User: My target is ribosomal RNA small subunit methyltransferase A: MHKACKRFGQNFLVDHRIIDRIIATIAPKRDDNLLEIGPGQGAITLPLLDYVDQLNVIEIDRNLISILESLKHSNLIVHQGDVLKFDLNVVPIPIRVIGNLPYNISSHVLFYLLKNLNKIKDMTFMLQKEVVERIAANNGSKIYGRLSVMMQAFFDVQMIFIVPPESFNPAPRVESAVVHLKPLTQPKTKDIKILEKVVKLAFSQRRKTLKNCLKSILTQKQTNIDLSQRAEMLTIDNFITLTKDYEKQH

My starting nanobody is: EVQLVESGGGLVQPGGSLRLSCAASGFTFNPMLMSWVRQAPGKGLEWIGRILADGTTSYNPSLKSLVTISRDNSKNTLYLQMNSLRAEDTATYYCATFFIDPEEQTAKDYWGQGTTVTVSS

The two are predicted to dock like this:
């Protein structure tokens, strides 16, 4: 609880009951290969050090790095840098990723990790509640979009619990939530880039039909999916089918 | 059904010791993180500590010198040993776990009914 908290205006997790739930969600084993993204002052980091043989953390803020290194734990490995540019090969695979991700980088980190799906055993994140709701959204809702489809196509996604603002010091204005993502054992497609292209186009104009949004890559004759619908109505499986139909034409 | 039943509470003199038990049933106990929490009369919940499946513990710093958490996985039982008890340790003591069912996509806290400890001369 040093001066760095006040200077950065950060919201630090202080509620031990919430920490218990997060640790229970992670369910750490001694030989797990953990990577914590954005450890802050170590609210989750410190408890985890008792439970695993080695803990890797990545932090961009040099003041927070100084705090973490001052803890003098021999099993804590601190990496300075931007996670989006970090070489995951320096962490033993398969990797269990954990983090309390700020809103402004949440989607970027999730897509970065998706591109590294083959190295990941599972992920446990605390995010703003609205981000978790978008990740876990079902088709037909207003919040269902590209993030929903791309995460659910490759991960089993579970919102675990909501974290109230009073669990932090200082308290943020919005609720947080803990989400668990585990790579699907049998993903329906291996082509992340192709799926992303189709999904990006499909959601490019939310008030337009798929026929309009996808006209540069597919016609109604090339698919059994009804393109008179909007993208928000399609299931994950429907998007997988569209991607396969696109692949057949190209 | 998930059940947690605390026992071992009662009246104890200041400076005394007491061991609480928590019997667990209706779920697979061995992999679970287990916690002890207490509530003094008219006060909020106070976290005591946690124990992982392999016996690794963490404690509330203000209580660390007074308490020891242990478990016996063969008996599905969690323990709280309390020593050098003070009047301010008078409380209802609860064991708890956070159970996550990925197949049903549910996650919730389970608590026992609590056992009351009164520290009085």
């Amino acid at each position: 609880m040093h001066k760095a908290c006040k200077r950065f205006g950060q919201n630090f997790l202080v509620d031990h009951r919430i920490i218990d739930r997060i640790i229970a969600t992670i369910a750490p084993k001694r030989d797990d290969n953990l990577l914590e993204i954005g450890p802050g002052q170590g609210a989750i980091t410190l408890p985890l050090l008792d439970y695993v043989d080695q803990l890797n953390v990545i932090e961009i803020d040099r003041n927070l790095i100084s705090i973490l290194e001052s803890l003098k734990h021999s099993n804590l490995i601190v990496h300075q840098g931007d996670v989006l540019k970090f070489d995951l090969n320096v962490v033993p695979i398969p990797i269990r990723v954990i983090g309390n991700l700020p809103y402004n980088i949440s989607s970027h980190v999730l897509f970065y990790l998706l591109k590294n799906l083959n190295k990941i055993k599972d992920m446990t994140f605390m995010l703003q509640k609205e981000v978790v709701e978008r990740i876990a959204a079902n088709n037909g809702s207003k919040i269902y979009g590209r993030l929903s489809v791309m995460m659910q196509a490759f991960f089993d996604v579970q919102m675990i619990f909501i974290v109230p603002p009073e669990s932090f010091n200082p308290a943020p204005r919005v609720e947080s939530a803990v989400v668990h993502l585990k790579p699907l054992t049998q993903p329906k497609t291996k082509d992340i880039k192709i799926l992303e292209k189709v999904v990006k186009l499909a959601f490019s104009q939310r008030r337009k039909t798929l026929k309009n949004c996808l006209k540069s890559i597919l016609t109604q004759k090339q698919t059994n999916i009804d393109l008179s619908q909007r993208a928000e109505m399609l299931t994950i499986d429907n998007f997988i089918t569209l991607t396969k139909d696109y692949e057949k034409q190209h | 059904e998930v059940q947690l039943v605390e026992s071992g509470g009662g009246l104890v003199q200041p400076g005394g010791s007491l061991r609480l038990s928590c019997a667990a049933s209706g779920f697979t106990f061995n992999p679970m993180l287990m916690s002890w929490v207490r509530q003094a009369p008219g006060k909020g919940l106070e976290w005591i500590g946690r124990i992982l499946a392999d016996g690794t513990t963490s404690y509330n710093p203000s209580l660390k010198s007074l308490v020891t958490i242990s478990r016996d996985n063969s008996k599905n039982t969690l323990y709280l040993q309390m020593n050098s008890l003070r009047a301010e340790d008078t409380a209802t003591y609860y064991c708890a776990t956070f159970f996550i069912d990925p197949e049903e996509q549910t996650a919730k806290d389970y608590w026992g009914q609590g056992t009351t400890v009164t520290v009085s001369s």

How does it sit on the target?

Model: The binder's Leu33, Trp47 and Arg50 gather around Asp20 on a target helix, with Arg50 forming a salt bridge. CDR2 lies against target Asp50 and Tyr51. CDR3 spans the first helix and a strand carrying target Ile160, and its Asp109 pairs with target Arg21. All structures and binding outcomes here are computed, not measured.

User: Will the target be bound less tightly after Leu33→Trp?

Model: Yes, far less tightly, by prediction. Leu33 in CDR1 rests against target Asp20 and Ile23, and tryptophan may be too bulky there, but the mutant has no reliable pose to confirm that. The start remains the current lead.

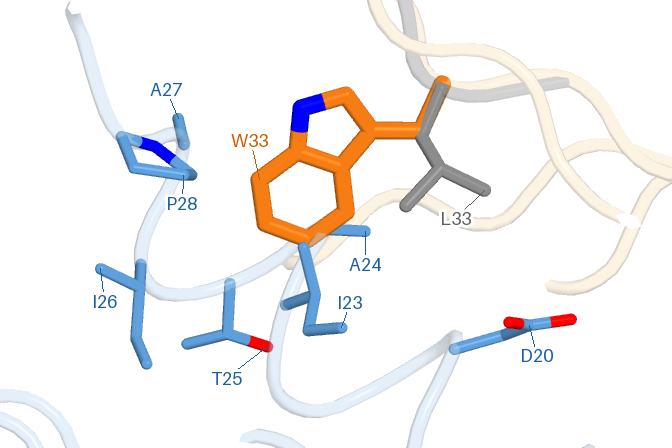
Leu33→Trp laid onto the earlier pose, with the old side chain gray, the new one orange and target residues, including Asp20 and Ile23, blue. Here and below, any dashes link polar atoms that lie close in one sampled model; the text goes by what most predictions agree on, which may be fewer bonds.

User: Evaluate Leu33→Met: better binder, worse binder, or equivalent?

Model: A worse binder in the model, so leucine stays. Methionine keeps both contacts and adds target Ala24, so the contacts don't explain the drop.

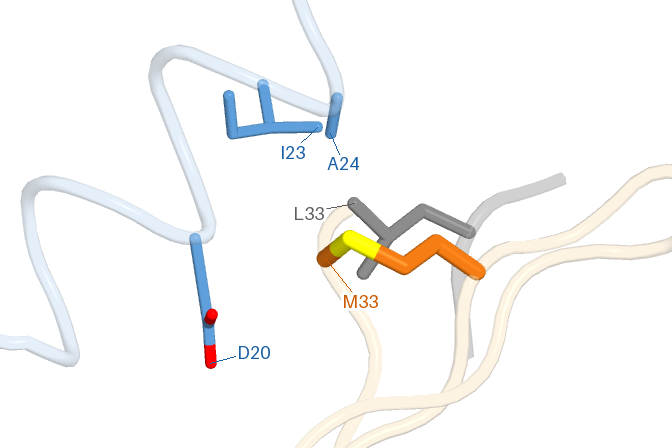
Leu33→Met beside target Asp20, Ile23 and Ala24.

User: Consider Ile100→Phe. Does it raise, lower, or preserve binding?

Model: It raises predicted binding greatly. This CDR3 position still touches target Thr25 and Ile160 and now reaches His180, suggesting that the ring fills space isoleucine leaves open. The binder's Val37 and Leu45 also meet target Arg17, and its Pro102 meets target Ala27. This mutant becomes the current lead.

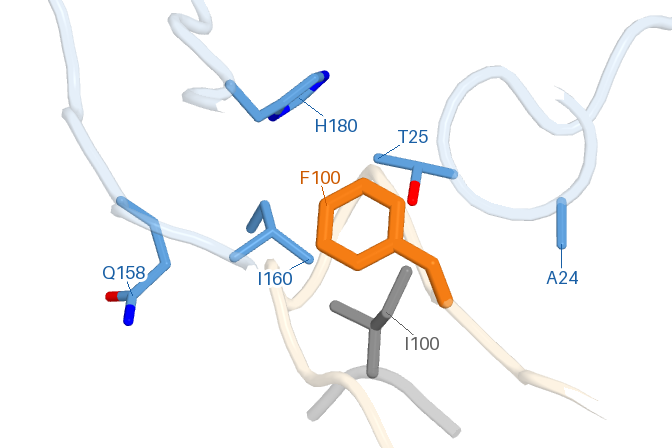
Ile100→Phe among target Thr25, Ile160 and His180.

User: Would I regret ordering Leu33→Trp, Leu52→His and Phe98→Leu together?

Model: Probably; predicted binding gets much worse. In the current lead, Leu52 lies against target Asp50 and Tyr51, and Phe98 against target Arg21, Ala24, Ile160 and Phe161. The mutant cannot be placed reliably. Trp33 is harmful alone, but the other changes may contribute.

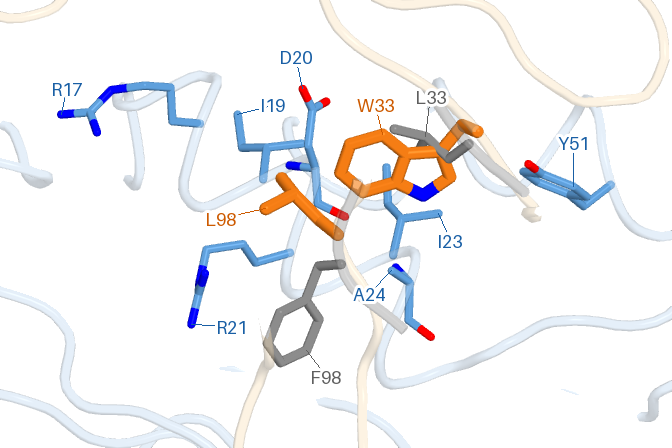
Phe98→Leu and Leu33→Trp laid onto the earlier pose, near target Asp20, Arg21 and Ile23.

User: True or false: Leu33→Ile, Leu52→Arg and Glu103→Arg together bind less tightly than the current lead.

Model: True, far less tightly in the prediction. The changes replace two packing leucines and reverse the charge at Glu103, whose backbone hydrogen-bonds to target Lys182. Repulsion from that lysine is conceivable, but without a trustworthy pose the cause stays open.

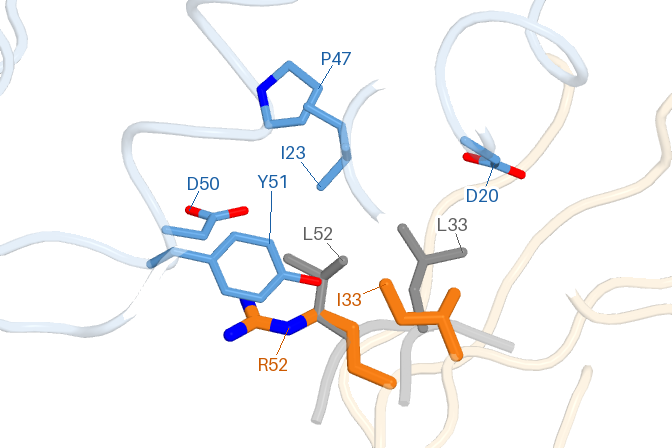
Leu52→Arg and Leu33→Ile near target Ile23, Asp50 and Tyr51.

User: Does Ala107→Leu give the target a stronger partner?

Model: Yes, a stronger predicted partner, and the new current lead. Alanine in CDR3 only grazes target Ile160, whereas leucine contacts Arg21, Ala24, Ile160 and Phe161, probably filling a hydrophobic gap between helix and strand. The binder's Phe98 gives up target Ile160 and Phe161 for Asp20, and its Pro102 trades target Ala27 for a backbone hydrogen bond to Lys182.

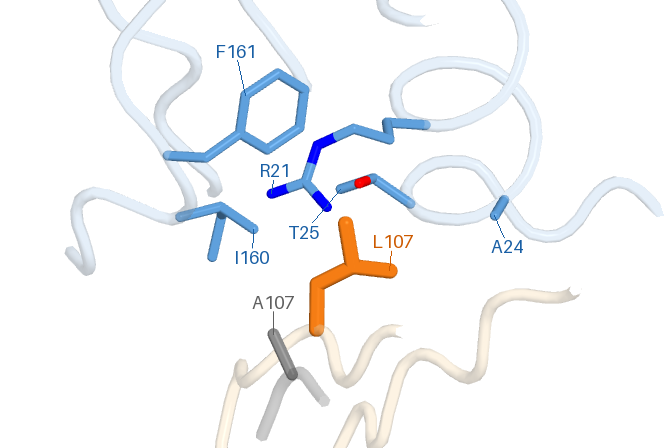
Ala107→Leu among target Arg21, Ala24, Ile160 and Phe161.

User: Will the target be bound less tightly after Gln105→Pro?

Model: Yes, less tightly, as modelled. Gln105 in CDR3 hydrogen-bonds to the backbones of target Asp156 and His180, and to the His180 side chain. Proline touches target Gln158 and Ile160 but cannot donate hydrogen bonds, a likely cost. The binder's Pro102 also loses its bond.

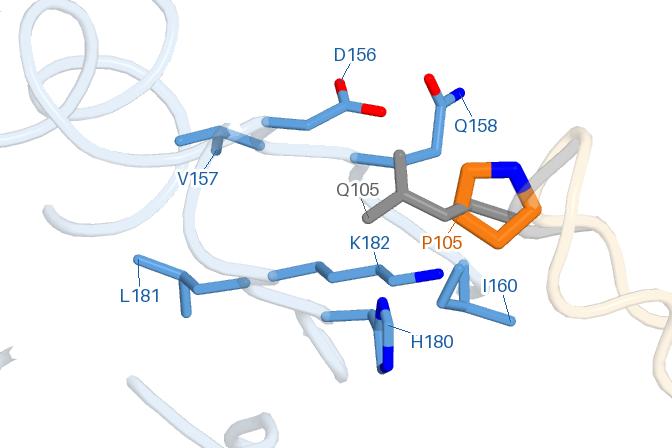
Gln105→Pro beside target Asp156, Gln158 and His180.

User: Evaluate Thr56→His, Phe100→Ser and Glu103→Asp together: better, worse, or equivalent?

Model: A far worse binder, by prediction. Ser100 loses target Thr25 and His180 and only brushes Ile160, while Asp103 makes no lasting contact. His56 adds target Tyr51 and a hydrogen bond to the Asp50 backbone. Losing the phenyl ring plausibly outweighs that, though this mutant doesn't isolate it.

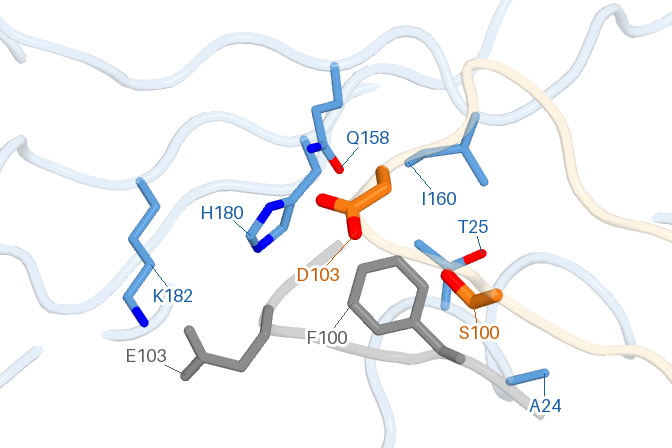
Phe100→Ser and Glu103→Asp near target Thr25, Ile160, His180 and Lys182.

User: Consider Leu33→Phe, Ser35→Arg and Glu104→Tyr. Do they raise, lower, or preserve binding?

Model: They lower predicted binding. Phe33 trades target Ile23 for Ala24, Arg35 presses on target Asp20, which serine only grazes, and Tyr104 finds no steady partner. The binder's Asp54 gains a salt bridge to target Arg30, but its Asp109 loses the one to target Arg21. Crowding around target Asp20 may contribute.

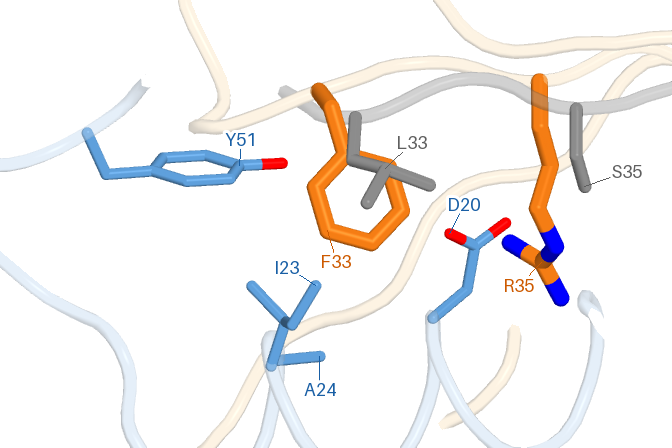
Leu33→Phe and Ser35→Arg near target Asp20, Ile23 and Ala24.

User: Would I regret ordering Leu33→Met on the current lead?

Model: Not really; predicted binding is about unchanged, and leucine stays. Methionine keeps target Asp20 but loses Ile23. The same change hurts the starting design, so its effect seems to depend on the surrounding interface.

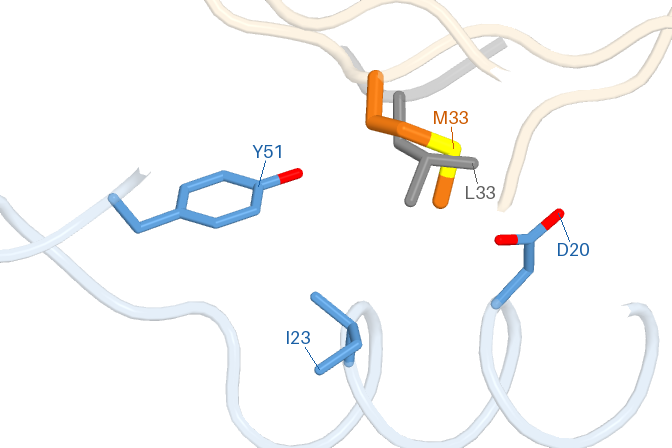
Leu33→Met beside target Asp20, Ile23 and Tyr51.

User: True or false: the mutant with Arg50→Ile, Leu52→Met and Thr56→Asn binds less tightly.

Model: True; it is expected to bind far less tightly. Isoleucine cannot reproduce Arg50's salt bridge to target Asp20 or its hydrogen bond to target His16, and the other changes alter residues touching target Asp50. No dependable pose emerges to help assign blame.

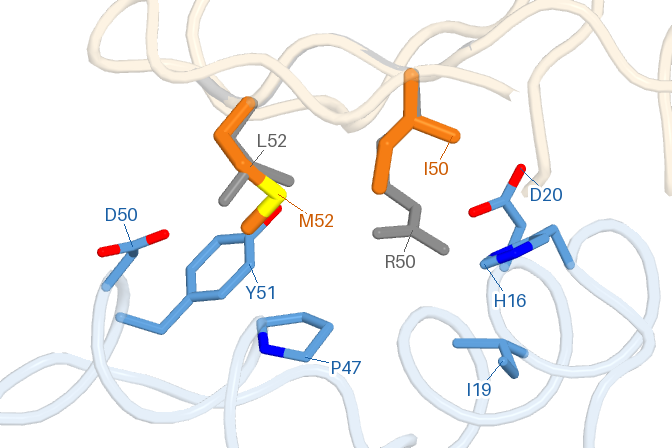
Arg50→Ile and Leu52→Met laid onto the earlier pose, near target His16, Asp20 and Tyr51.

User: Do Leu52→Asn, Phe98→Lys and Leu107→Met give the target a stronger partner?

Model: No, a much weaker one in the model, with no convincing pose. Three hydrophobic contact residues change at once, and Lys98 would bring positive charge near target Arg21. Either could matter.

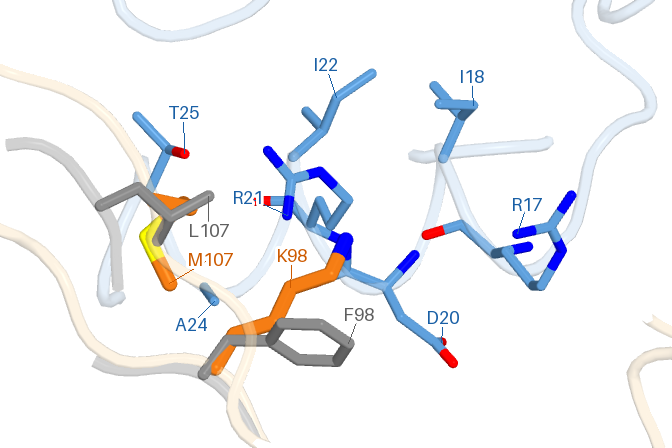
Leu107→Met and Phe98→Lys laid onto the earlier pose, near target Asp20, Arg21 and Ala24.

User: Will the target be bound less tightly after Met32→Pro, Ala53→Leu and Gln105→Met?

Model: No, about equally tightly by prediction, so the current lead stays. Binder positions 32 and 53 make little contact before or after. Met105 loses glutamine's hydrogen bonds but lies along target Asp156, Val157, Gln158, His180 and Lys182, so broader packing may compensate.

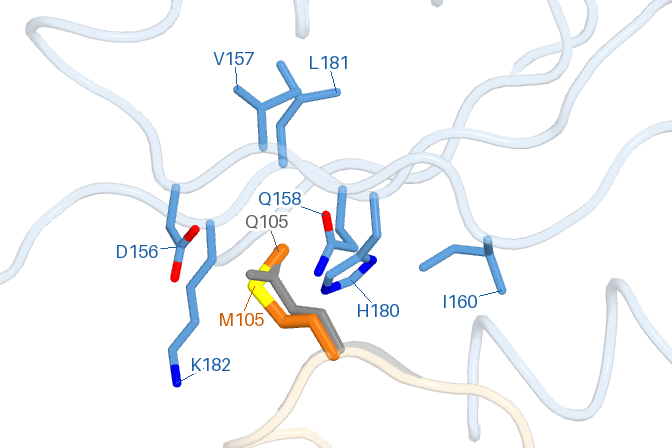
Gln105→Met beside target Asp156, Val157, Gln158, His180 and Lys182.

User: Evaluate Arg50→Lys: better binder, worse binder, or equivalent?

Model: A far worse predicted binder. Lysine keeps the salt bridge to target Asp20 but loses the hydrogen bond to His16, and the binder's Leu33 slips off target Ile23. Charge alone seems insufficient: arginine's branched tip can engage two partners at once.

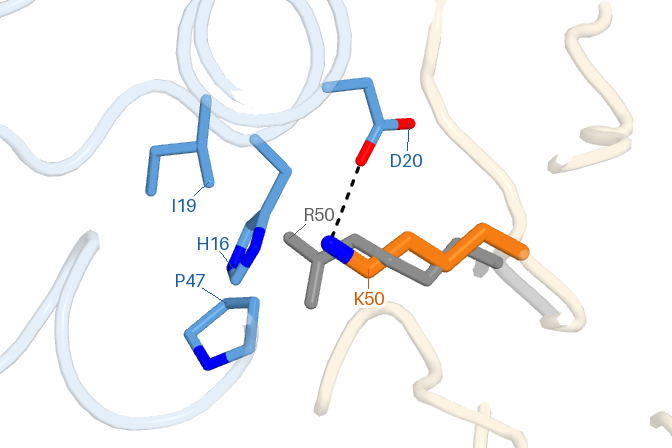
Arg50→Lys beside target His16 and Asp20.

User: Consider Leu33→Ile, Phe100→Ser and Asp109→Tyr. Is binding raised, lowered, or preserved?

Model: Sharply lowered, according to the model. The mutant reshapes position 33, removes the ring touching target Ile160 and His180, and drops the charge paired with target Arg21. Its pose is too uncertain to show new contacts.

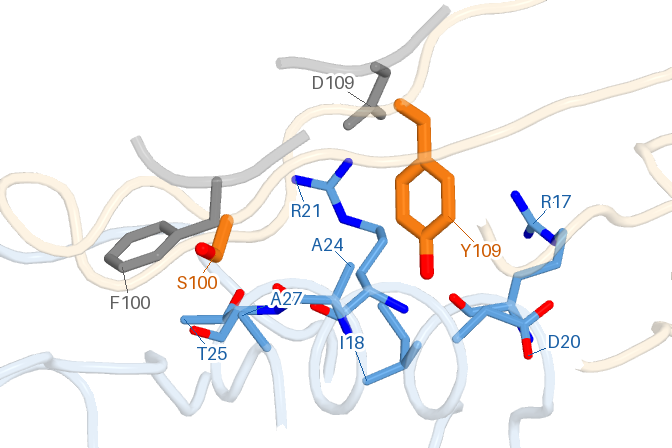
Phe100→Ser and Asp109→Tyr laid onto the earlier pose, near target Arg21 and Thr25.

User: Is Gln105→Arg something I'd regret ordering?

Model: Probably; predicted binding gets worse. Arginine gains a salt bridge to target Asp156 but loses glutamine's bonds to the Asp156 and His180 backbones. The binder's Phe100, Pro102 and Leu107 lose target His180, Lys182 and Ile160, respectively, suggesting that the longer side chain unsettles CDR3.

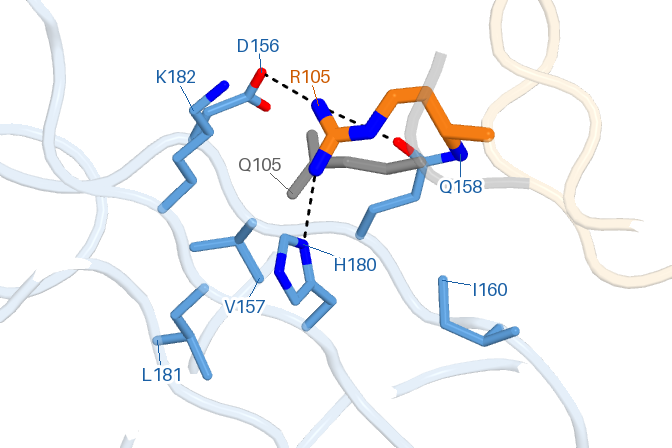
Gln105→Arg beside target Asp156, Gln158 and His180.

User: True or false: the mutant with Ala53→Leu, Asp54→Arg and Phe98→Tyr binds less tightly than the current lead.

Model: False; it is predicted to bind more tightly, and all three changes are kept. Arg54 hydrogen-bonds to the backbone of target Asp50, which aspartate only brushes, although it sits near the like charge of target Arg30. Tyr98 keeps target Asp20, Arg21 and Ala24, and position 53 still only skims target Tyr51. The binder's Met32 gains target Ile23, Ala24 and Ala27, while its Thr56 loses packing against target Asp50. No single change can take the credit.

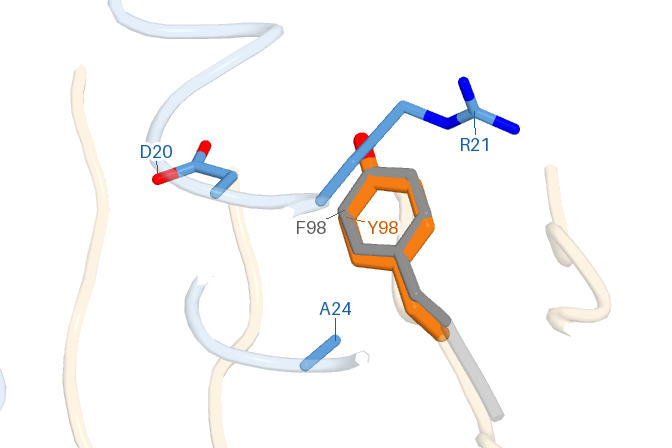
Phe98→Tyr beside target Asp20, Arg21 and Ala24.

User: Which design is best overall, and what does this target want?

Model: The best carries Ala53→Leu, Asp54→Arg, Phe98→Tyr, Ile100→Phe and Ala107→Leu, and is predicted to bind far better than the start: EVQLVESGGGLVQPGGSLRLSCAASGFTFNPMLMSWVRQAPGKGLEWIGRILLRGTTSYNPSLKSLVTISRDNSKNTLYLQMNSLRAEDTATYYCATYFFDPEEQTLKDYWGQGTTVTVSS

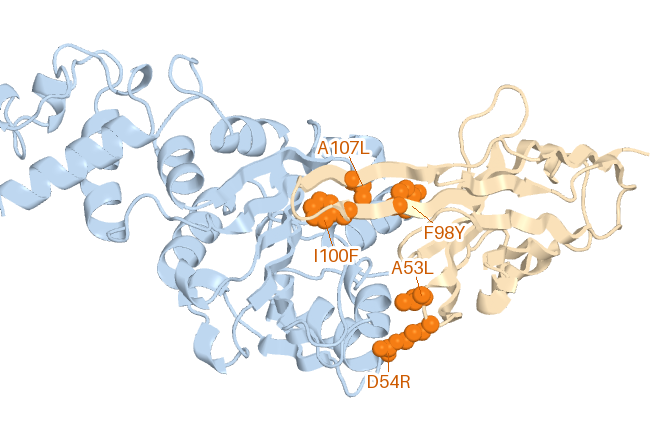
The final complex, with the target pale blue, the binder pale orange and side chains that differ from the start as orange spheres.

The predictions favor arginine at binder position 50 to engage target His16 and Asp20, with leucine at 33 alongside. In CDR3 they favor phenylalanine at 100 and leucine at 107, covering the surface between the target's helix and Ile160. Glutamine at 105 supplies hydrogen bonds to the target's strands, though methionine may be tolerated. The best design also keeps Leu52, an aromatic ring at 98 and the Asp109 salt bridge, none of them tested alone.

The predictions disfavor tryptophan at binder position 33, lysine at 50, and proline or arginine at 105, along with combinations that put small or polar side chains in place of the hydrophobic contacts.